Scientist: The target is a TIGR04076 family protein, or possibly one domain of it: MAKCKITVLKTMLNQDLAKEYCQGVVGPCHVFHEGQEFVVGLEKPQEFCDWAWHDLLPYVTAFLAGGNFSGDIFDGWMKDDHKMIACCTDGIRPVVFEIERLV

The starting minibinder is: GELELSEEDVKRIAKDANVTEELFRELVDAINEAQKNLNGEVDAYKLKAYEVIVEFGIENGLSASQVLMLAIGLRDWLARQ

Predicted complex (target, then binder):
């Protein structure tokens, strides 16, 4: 019955890249706001962006299989092996998430 | 078919996930089998595949790193189904 909690840590805007590469007015992500939390299993929450869900789902999958990020390629990486940091793949307005395994 | 994993992909994903190629092929077979009875909804196919990956990781005692790398390695293949 494991679940994960996803927390929106940062909504960012690379203003210099937006100015150089984008047409029109560009702001940070309008779907997520900092501090927002989701308790998730493998089904995408209704309010969750499809792109961000696709990016985060492998991490959620690993946690739900009962693992912690303490060995192999992650040995010594995370201070708390029940947590991982990941982001969506939007290079202009990325959103950074904390993914936490819940007991 | 164009939705099949190449031998190069099998070798790469198995190596990245630190599992044998045989075990990885068992996972792919389990995903394909579990999906046979679903209707045509894309989200249902994807959800079932990830459920199989979770169950497979539990049944085989895989670490979080192994499950992560299996899910990452299969992500493009699962997105194309």
């Amino acid at each position: 019955m494991a679940k994960c909690k996803i927390t929106v840590l940062k909504t960012m805007l690379n203003q210099d890249l937006a100015k150089e590469y984008c047409q029109g007015v560009v702001g940070p992500c309008h779907v997520f706001h900092e501090g927002q939390e989701f308790v998730v299993g493998l089904e995408k929450p209704q309010e969750f962006c499809d792109w961000a869900w696709h990016d985060l789902l492998p991490y959620v999958t690993a946690f739900l299989a009962g693992g912690n990020f303490s060995g192999d390629i992650f040995d010594g990486w995370m201070k708390d092996d029940h947590k991982m940091i990941a982001c969506c793949t939007d290079g202009i307005r990325p959103v950074v998430f904390e993914i936490e395994r819940l007991v | 078919g164009e939705l099949e994993l190449s031998e190069e992909d099998v070798k790469r994903i198995a190596k990245d996930a630190n599992v044998t190629e045989e075990l990885f092929r068992e996972l792919v077979d389990a995903i394909n089998e579990a999906q046979k009875n679903l209707n045509g909804e894309v989200d249902a196919y994807k959800l079932k595949a990830y459920e199989v990956i979770v169950e497979f990781g539990i049944e085989n005692g895989l670490s979080a790193s192994q499950v992560l790398m299996l899910a990452i390695g299969l992500r493009d293949w699962l997105a194309r189904q």

Every structure and binding outcome we discuss is computed rather than measured.

I'm thinking about Arg75Leu for the binder. Worth it?

Colleague: Probably not; binding is predicted to fall sharply. Arg75, on the binder's fourth helix, lies against the target's His54 and Pro58 and hydrogen-bonds to the backbone of Asp55. Leucine keeps only Pro58, and binder Ala71 also loses target Thr61. The site seems to need arginine's reach and polar tip.

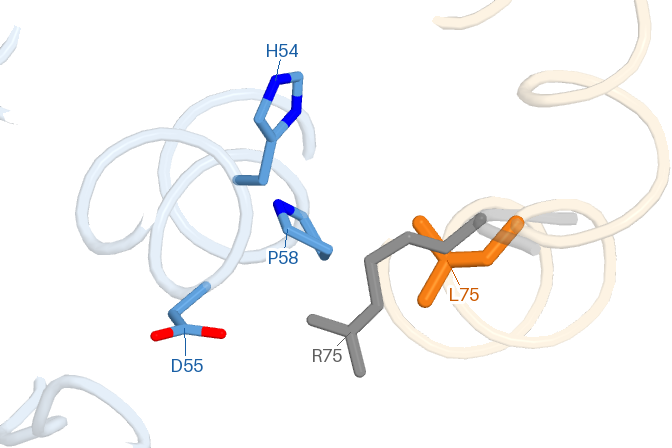
Arg75Leu beside target His54, Asp55 and Pro58, with the old side chain gray, the new one orange and target residues blue. The close-ups each come from a single predicted structure, whose polar contacts are dashed; the discussion ignores those that don't recur across predictions.

Scientist: Would Leu68Ile tighten or loosen the grip on the target?

Colleague: Loosen it, according to the prediction. Leu68, also on the fourth helix, nestles among the target's Pro58, Tyr59, Phe69 and Phe74. Isoleucine keeps these and adds Ala62, while binder Ser65 gains contacts, including a hydrogen bond to target Asp72. But binder Val54, Ala71 and Arg75 lose target Ala65, Thr61 and Pro58, respectively. Branching nearer the backbone may shift how the binder sits.

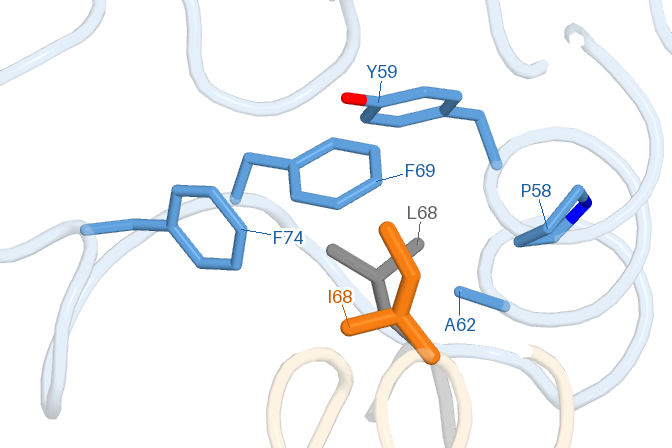
Leu68Ile with target Pro58, Tyr59, Ala62, Phe69 and Phe74.

Scientist: Can you tell me whether Ile53Lys + Leu68Asn damages the interface?

Colleague: Yes, predicted binding suffers badly, and no reliable bound arrangement emerges. In the parent, our best design so far, Ile53 on the third helix touches target Thr61, and Leu68 fills its hydrophobic patch. Burying charged or polar groups there is probably costly, though I can't divide the blame.

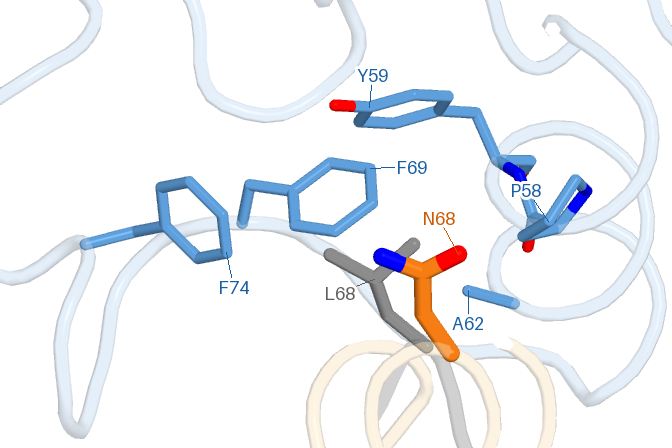
Leu68Asn, overlaid on the parent's pose, with target Pro58, Tyr59, Ala62, Phe69 and Phe74.

Scientist: Can I order Ala79Gly without worrying about losing binding?

Colleague: Yes, binding is expected to hold steady. Ala79, late in the fourth helix, only grazes target His54, and glycine makes no lasting contact. That methyl group appears to contribute little. With no gain, the parent keeps alanine.

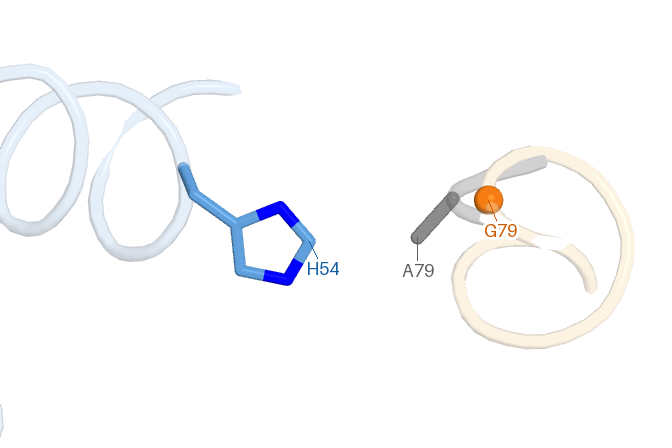
Ala79Gly near target His54.

Scientist: Is Leu47Val + Arg75Leu worth making?

Colleague: Probably not; a large drop is predicted, with no dependable placement on the target. Leu47, on the third helix, rests against Leu42 and Glu43 in a target loop, which the shorter valine may struggle to reach. Arg75Leu is already very damaging alone, so valine's share is unclear.

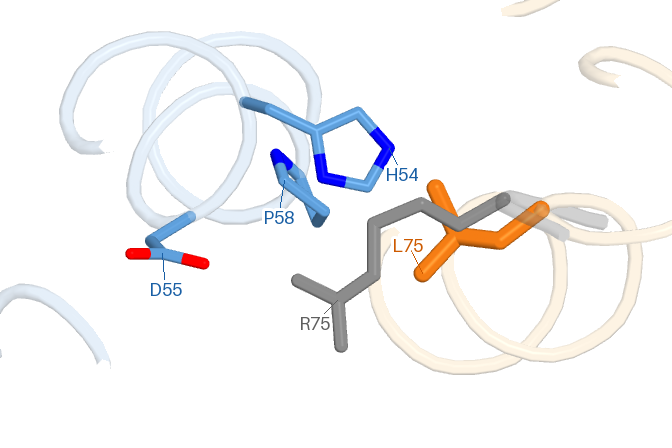
Arg75Leu in the paired variant, with target His54, Asp55 and Pro58.

Scientist: Does Glu51Ala tighten the grip or loosen it?

Colleague: It's predicted to loosen it. Glu51, on the third helix, leans on target Leu42, which alanine hardly reaches. Glutamate is charged at its tip, but its carbon stem can cover a hydrophobic neighbour, and that may be its job here.

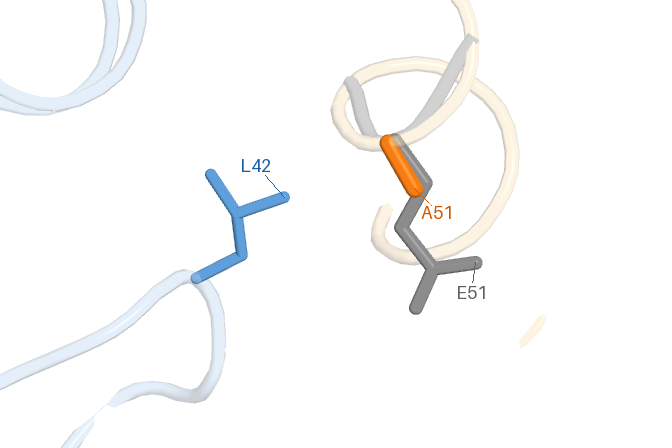
Glu51Ala beside target Leu42.

Scientist: Would Tyr50Gly + Ala71Leu harm the interface?

Colleague: Yes, severely in the prediction, which settles on no convincing complex. Tyr50, on the third helix, spans the target's Leu42, Leu57 and Thr61, while Ala71, on the fourth, fits against its Pro58 and Thr61. Glycine removes the ring and tends to destabilize helices, and leucine may crowd a tight spot. Either could be responsible.

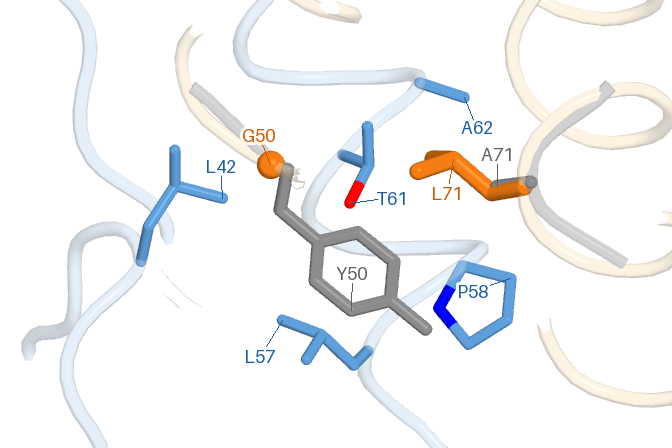
Tyr50Gly + Ala71Leu, overlaid on the parent's pose, with target Leu42, Leu57, Pro58, Thr61 and Ala62.

Scientist: Is Leu47Lys + Ile58Glu safe to order?

Colleague: No, computed binding drops. Lys47 forms a salt bridge with target Glu43 but gives up leucine's packing against that residue and Leu42. Glu58, on the third helix, still touches target Ala65, as isoleucine does. Binder Val54, Ala71 and Arg75 also lose contacts. The salt bridge apparently doesn't cover the pair's losses, and the parent is still the starting design.

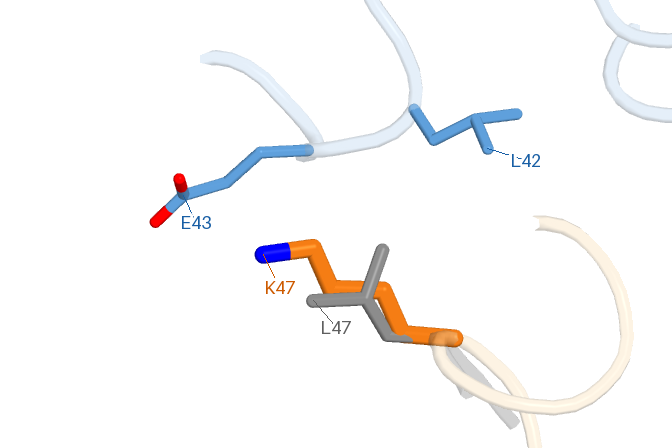
Leu47Lys with target Leu42 and Glu43.

Scientist: What about Leu68Val? Worth it?

Colleague: Probably not; binding is predicted to weaken. Valine meets the same target residues as leucine, and binder Ser65 gains target Phe74. Yet binder Ala71 and Arg75 lose target Thr61 and Pro58, as with isoleucine. This again suggests that leucine's shape helps seat the rest of the helix.

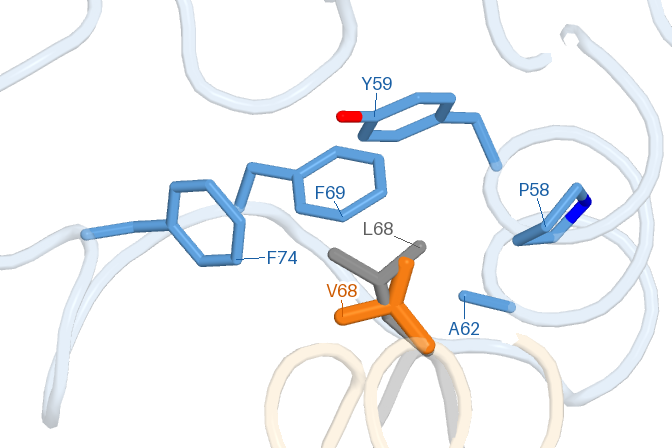
Leu68Val with target Pro58, Tyr59, Ala62, Phe69 and Phe74.

Scientist: Which way would Tyr50Phe + Ile58Lys move the grip?

Colleague: Tighter, by the prediction, so this variant becomes the parent. Phe50 keeps the target's Leu42, Leu57 and Thr61, and Lys58 keeps its Ala65. The unchanged contacts don't explain the gain. Dropping the hydroxyl might suit that largely nonpolar patch, or lysine might suit a partly exposed position, but neither change can be credited alone.

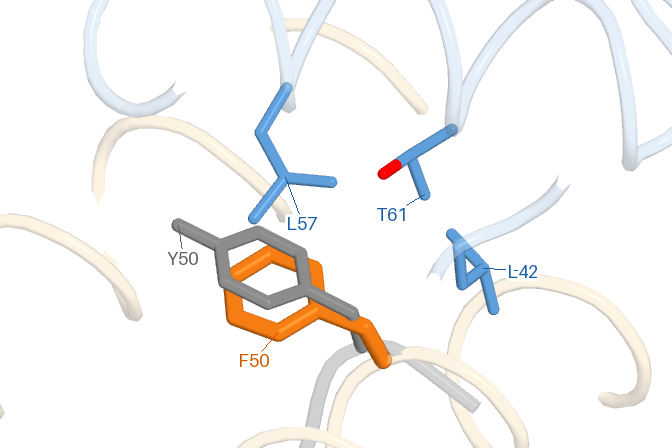
Tyr50Phe with target Leu42, Leu57 and Thr61.

Scientist: Does Leu47Ile + Leu68Met damage the new parent's interface?

Colleague: Yes, binding is expected to suffer. Ile47 keeps target Glu43 but loses Leu42, while Met68 touches the same target residues as leucine. The lost hydrophobic contact could account for it, as could a looser fit from the more flexible methionine.

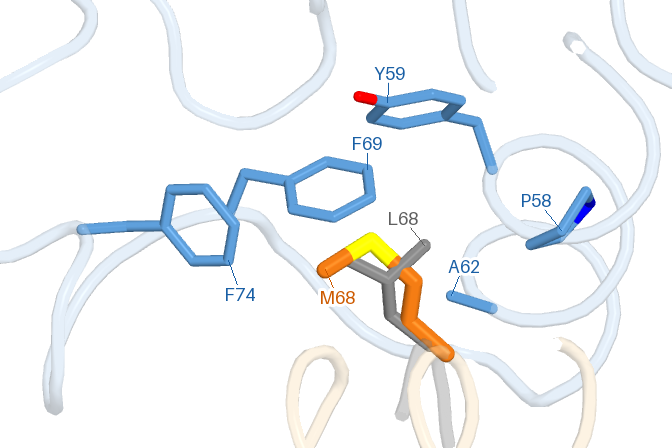
Leu68Met with target Pro58, Tyr59, Ala62, Phe69 and Phe74.

Scientist: Can I order Leu47Lys by itself without losing binding?

Colleague: No, a drop is predicted. Lysine lies along target Glu43 and forms the salt bridge, but loses Leu42. With the change isolated, I'd infer that covering Leu42 is worth more than a charge pair that must compete with water.

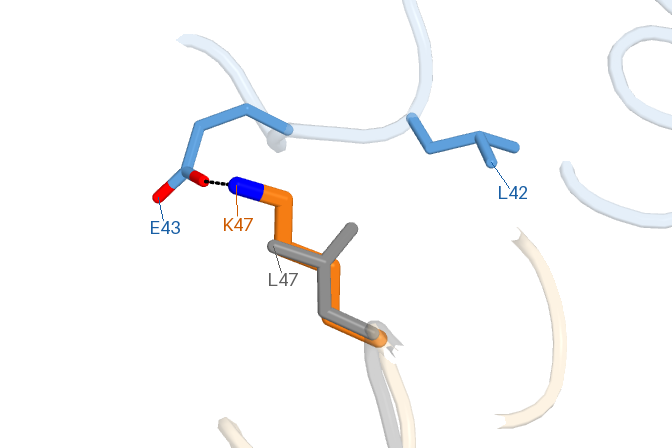
Leu47Lys as a single change, with target Leu42 and Glu43.

Scientist: I'm considering Phe50Ile. Is it worthwhile?

Colleague: Probably not; predicted binding falls steeply, and the binder finds no trustworthy position. Isoleucine is hydrophobic too, but probably lacks the reach and flat face that let a ring span the target's Leu42, Leu57 and Thr61.

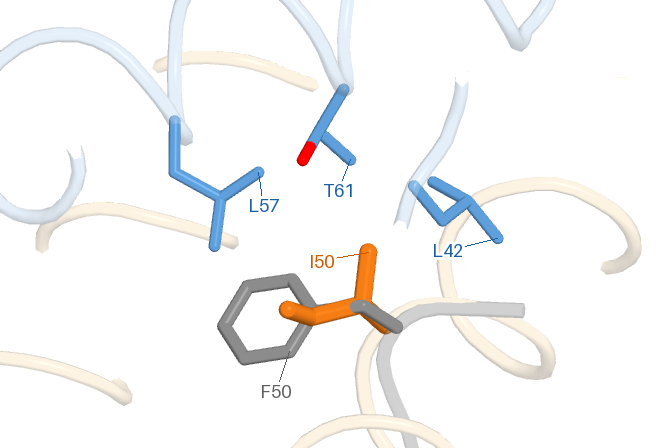
Phe50Ile with target Leu42, Leu57 and Thr61.

Scientist: Would Met69Phe firm up the grip or relax it?

Colleague: Firm it up, the prediction says. Met69, on the binder's fourth helix, just brushes Ile73 in a target loop, whereas phenylalanine sits properly against it. The broad, rigid ring probably buries more nonpolar surface. This change joins Tyr50Phe + Ile58Lys in the parent.

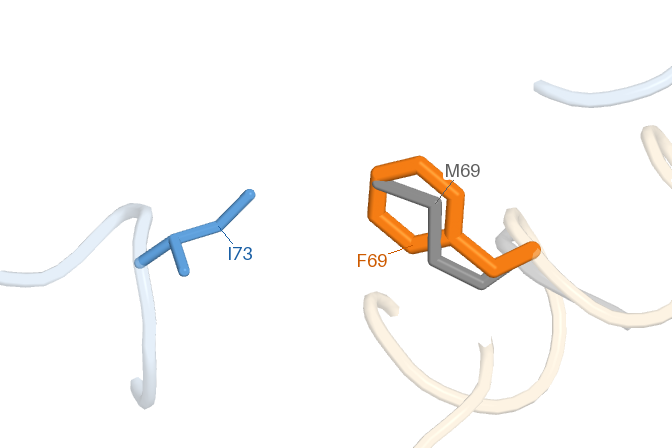
Met69Phe beside target Ile73.

Scientist: Could you tell me whether Ala64Leu hurts the interface?

Colleague: Yes, predicted binding suffers greatly. Ala64, at the start of the fourth helix, tucks against the target's Gly67, Asn68 and Phe69. Leucine keeps those, adds Ala62 and Phe63, and makes a backbone hydrogen bond with Asn68. Those gains don't explain the result. Perhaps the bulk strains a close fit against the loop.

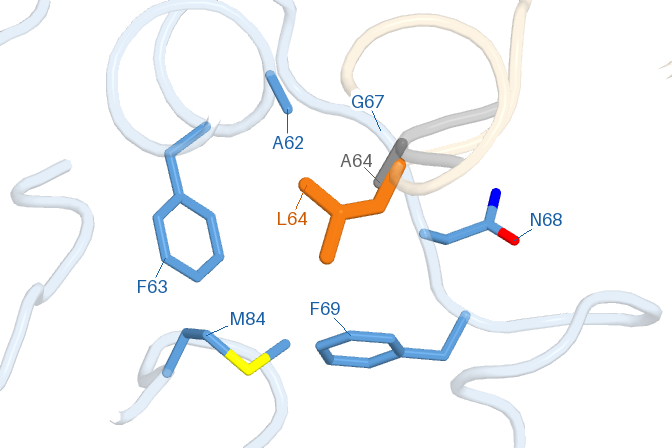
Ala64Leu with target Ala62, Phe63, Gly67, Asn68, Phe69 and Met84.

Scientist: May I order Gly1Ser without risking binding?

Colleague: Yes, predicted binding holds steady. This is the binder's amino terminus, where neither residue keeps in contact with the target. The parent stays as it is.

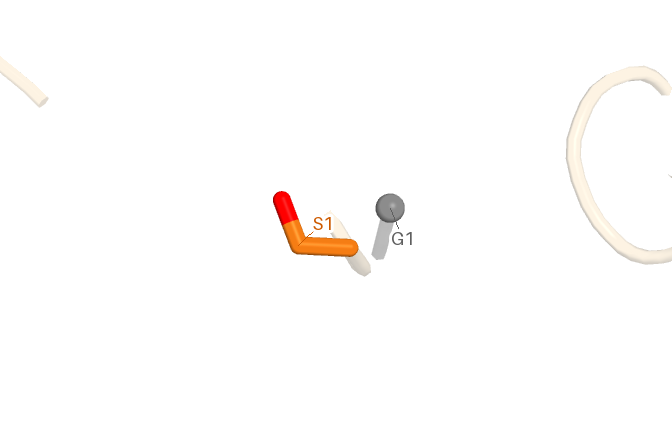
Gly1Ser, with no target residue close enough to draw.

Scientist: And Glu26Gln, is that worth it?

Colleague: Not for binding; no real difference is expected. Position 26 is on the second helix, and neither side chain engages the target, so removing the charge appears not to matter. The parent keeps glutamate.

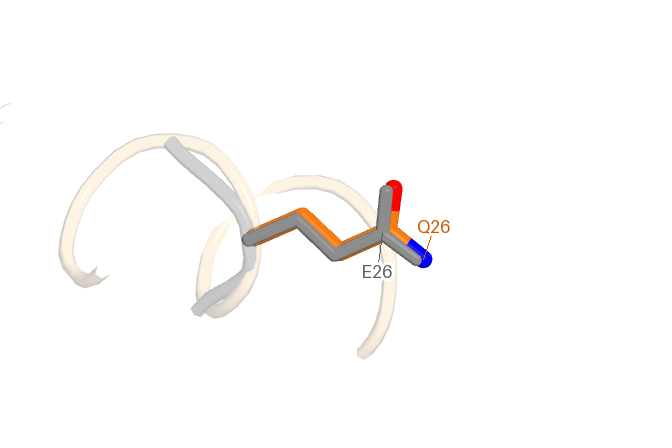
Glu26Gln, with no target residue near enough to show.

Scientist: Would Leu78Phe tighten or loosen the grip?

Colleague: Neither, going by the prediction. Although it's on the fourth helix, position 78 makes no sustained target contact with either side chain. A ring presumably needs a partner to help, so leucine stays.

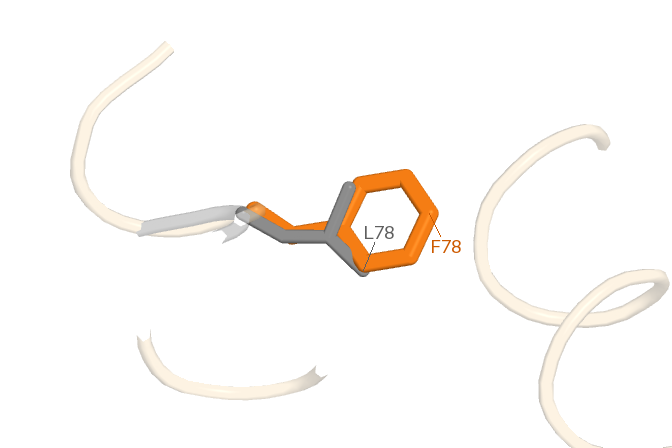
Leu78Phe, with no target residue close enough to appear.

Scientist: Which design comes out best overall?

Colleague: The one carrying Tyr50Phe + Ile58Lys + Met69Phe. It is predicted to bind far better than the start, with a confidently modelled interface.

Its sequence is: GELELSEEDVKRIAKDANVTEELFRELVDAINEAQKNLNGEVDAYKLKAFEVIVEFGKENGLSASQVLFLAIGLRDWLARQ

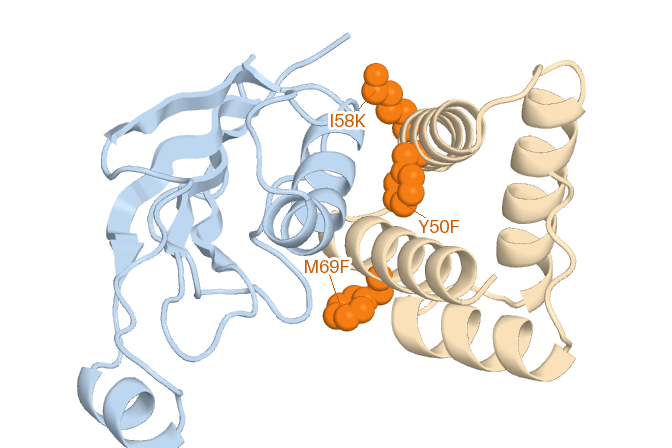
The whole final complex, with the target pale blue, the binder pale orange and side chains that differ from the start as orange spheres.

Scientist: So what does this target want from a binder?

Colleague: The predictions favor well-shaped, mostly hydrophobic packing from the binder's third and fourth helices. On the third, they favor Leu47 and the stem of Glu51 against target Leu42, and an aromatic ring at 50 across target Leu42, Leu57 and Thr61. Phe50 with Lys58 is the preferred pairing.

On the fourth, they favor a small Ala64 against the target loop, Leu68 in the patch around target Pro58 and Tyr59, and Phe69 on target Ile73. Arg75 supplies reach and a hydrogen bond to the target backbone, at His54 in the final model. Binder Ile53, Val54, Val67, Ala71 and Ile72 fill out the nonpolar face, though none is changed on its own. Positions 1, 26, 78 and 79 tolerate the changes tried, without predicted benefit.

The predictions argue against bulk at 64, losing the ring at 50, shortening Glu51 or Arg75, and replacing Leu68, even with a close relative. They also disfavor trading contact with target Leu42 for a salt bridge. Here, fit appears to matter more than added contacts.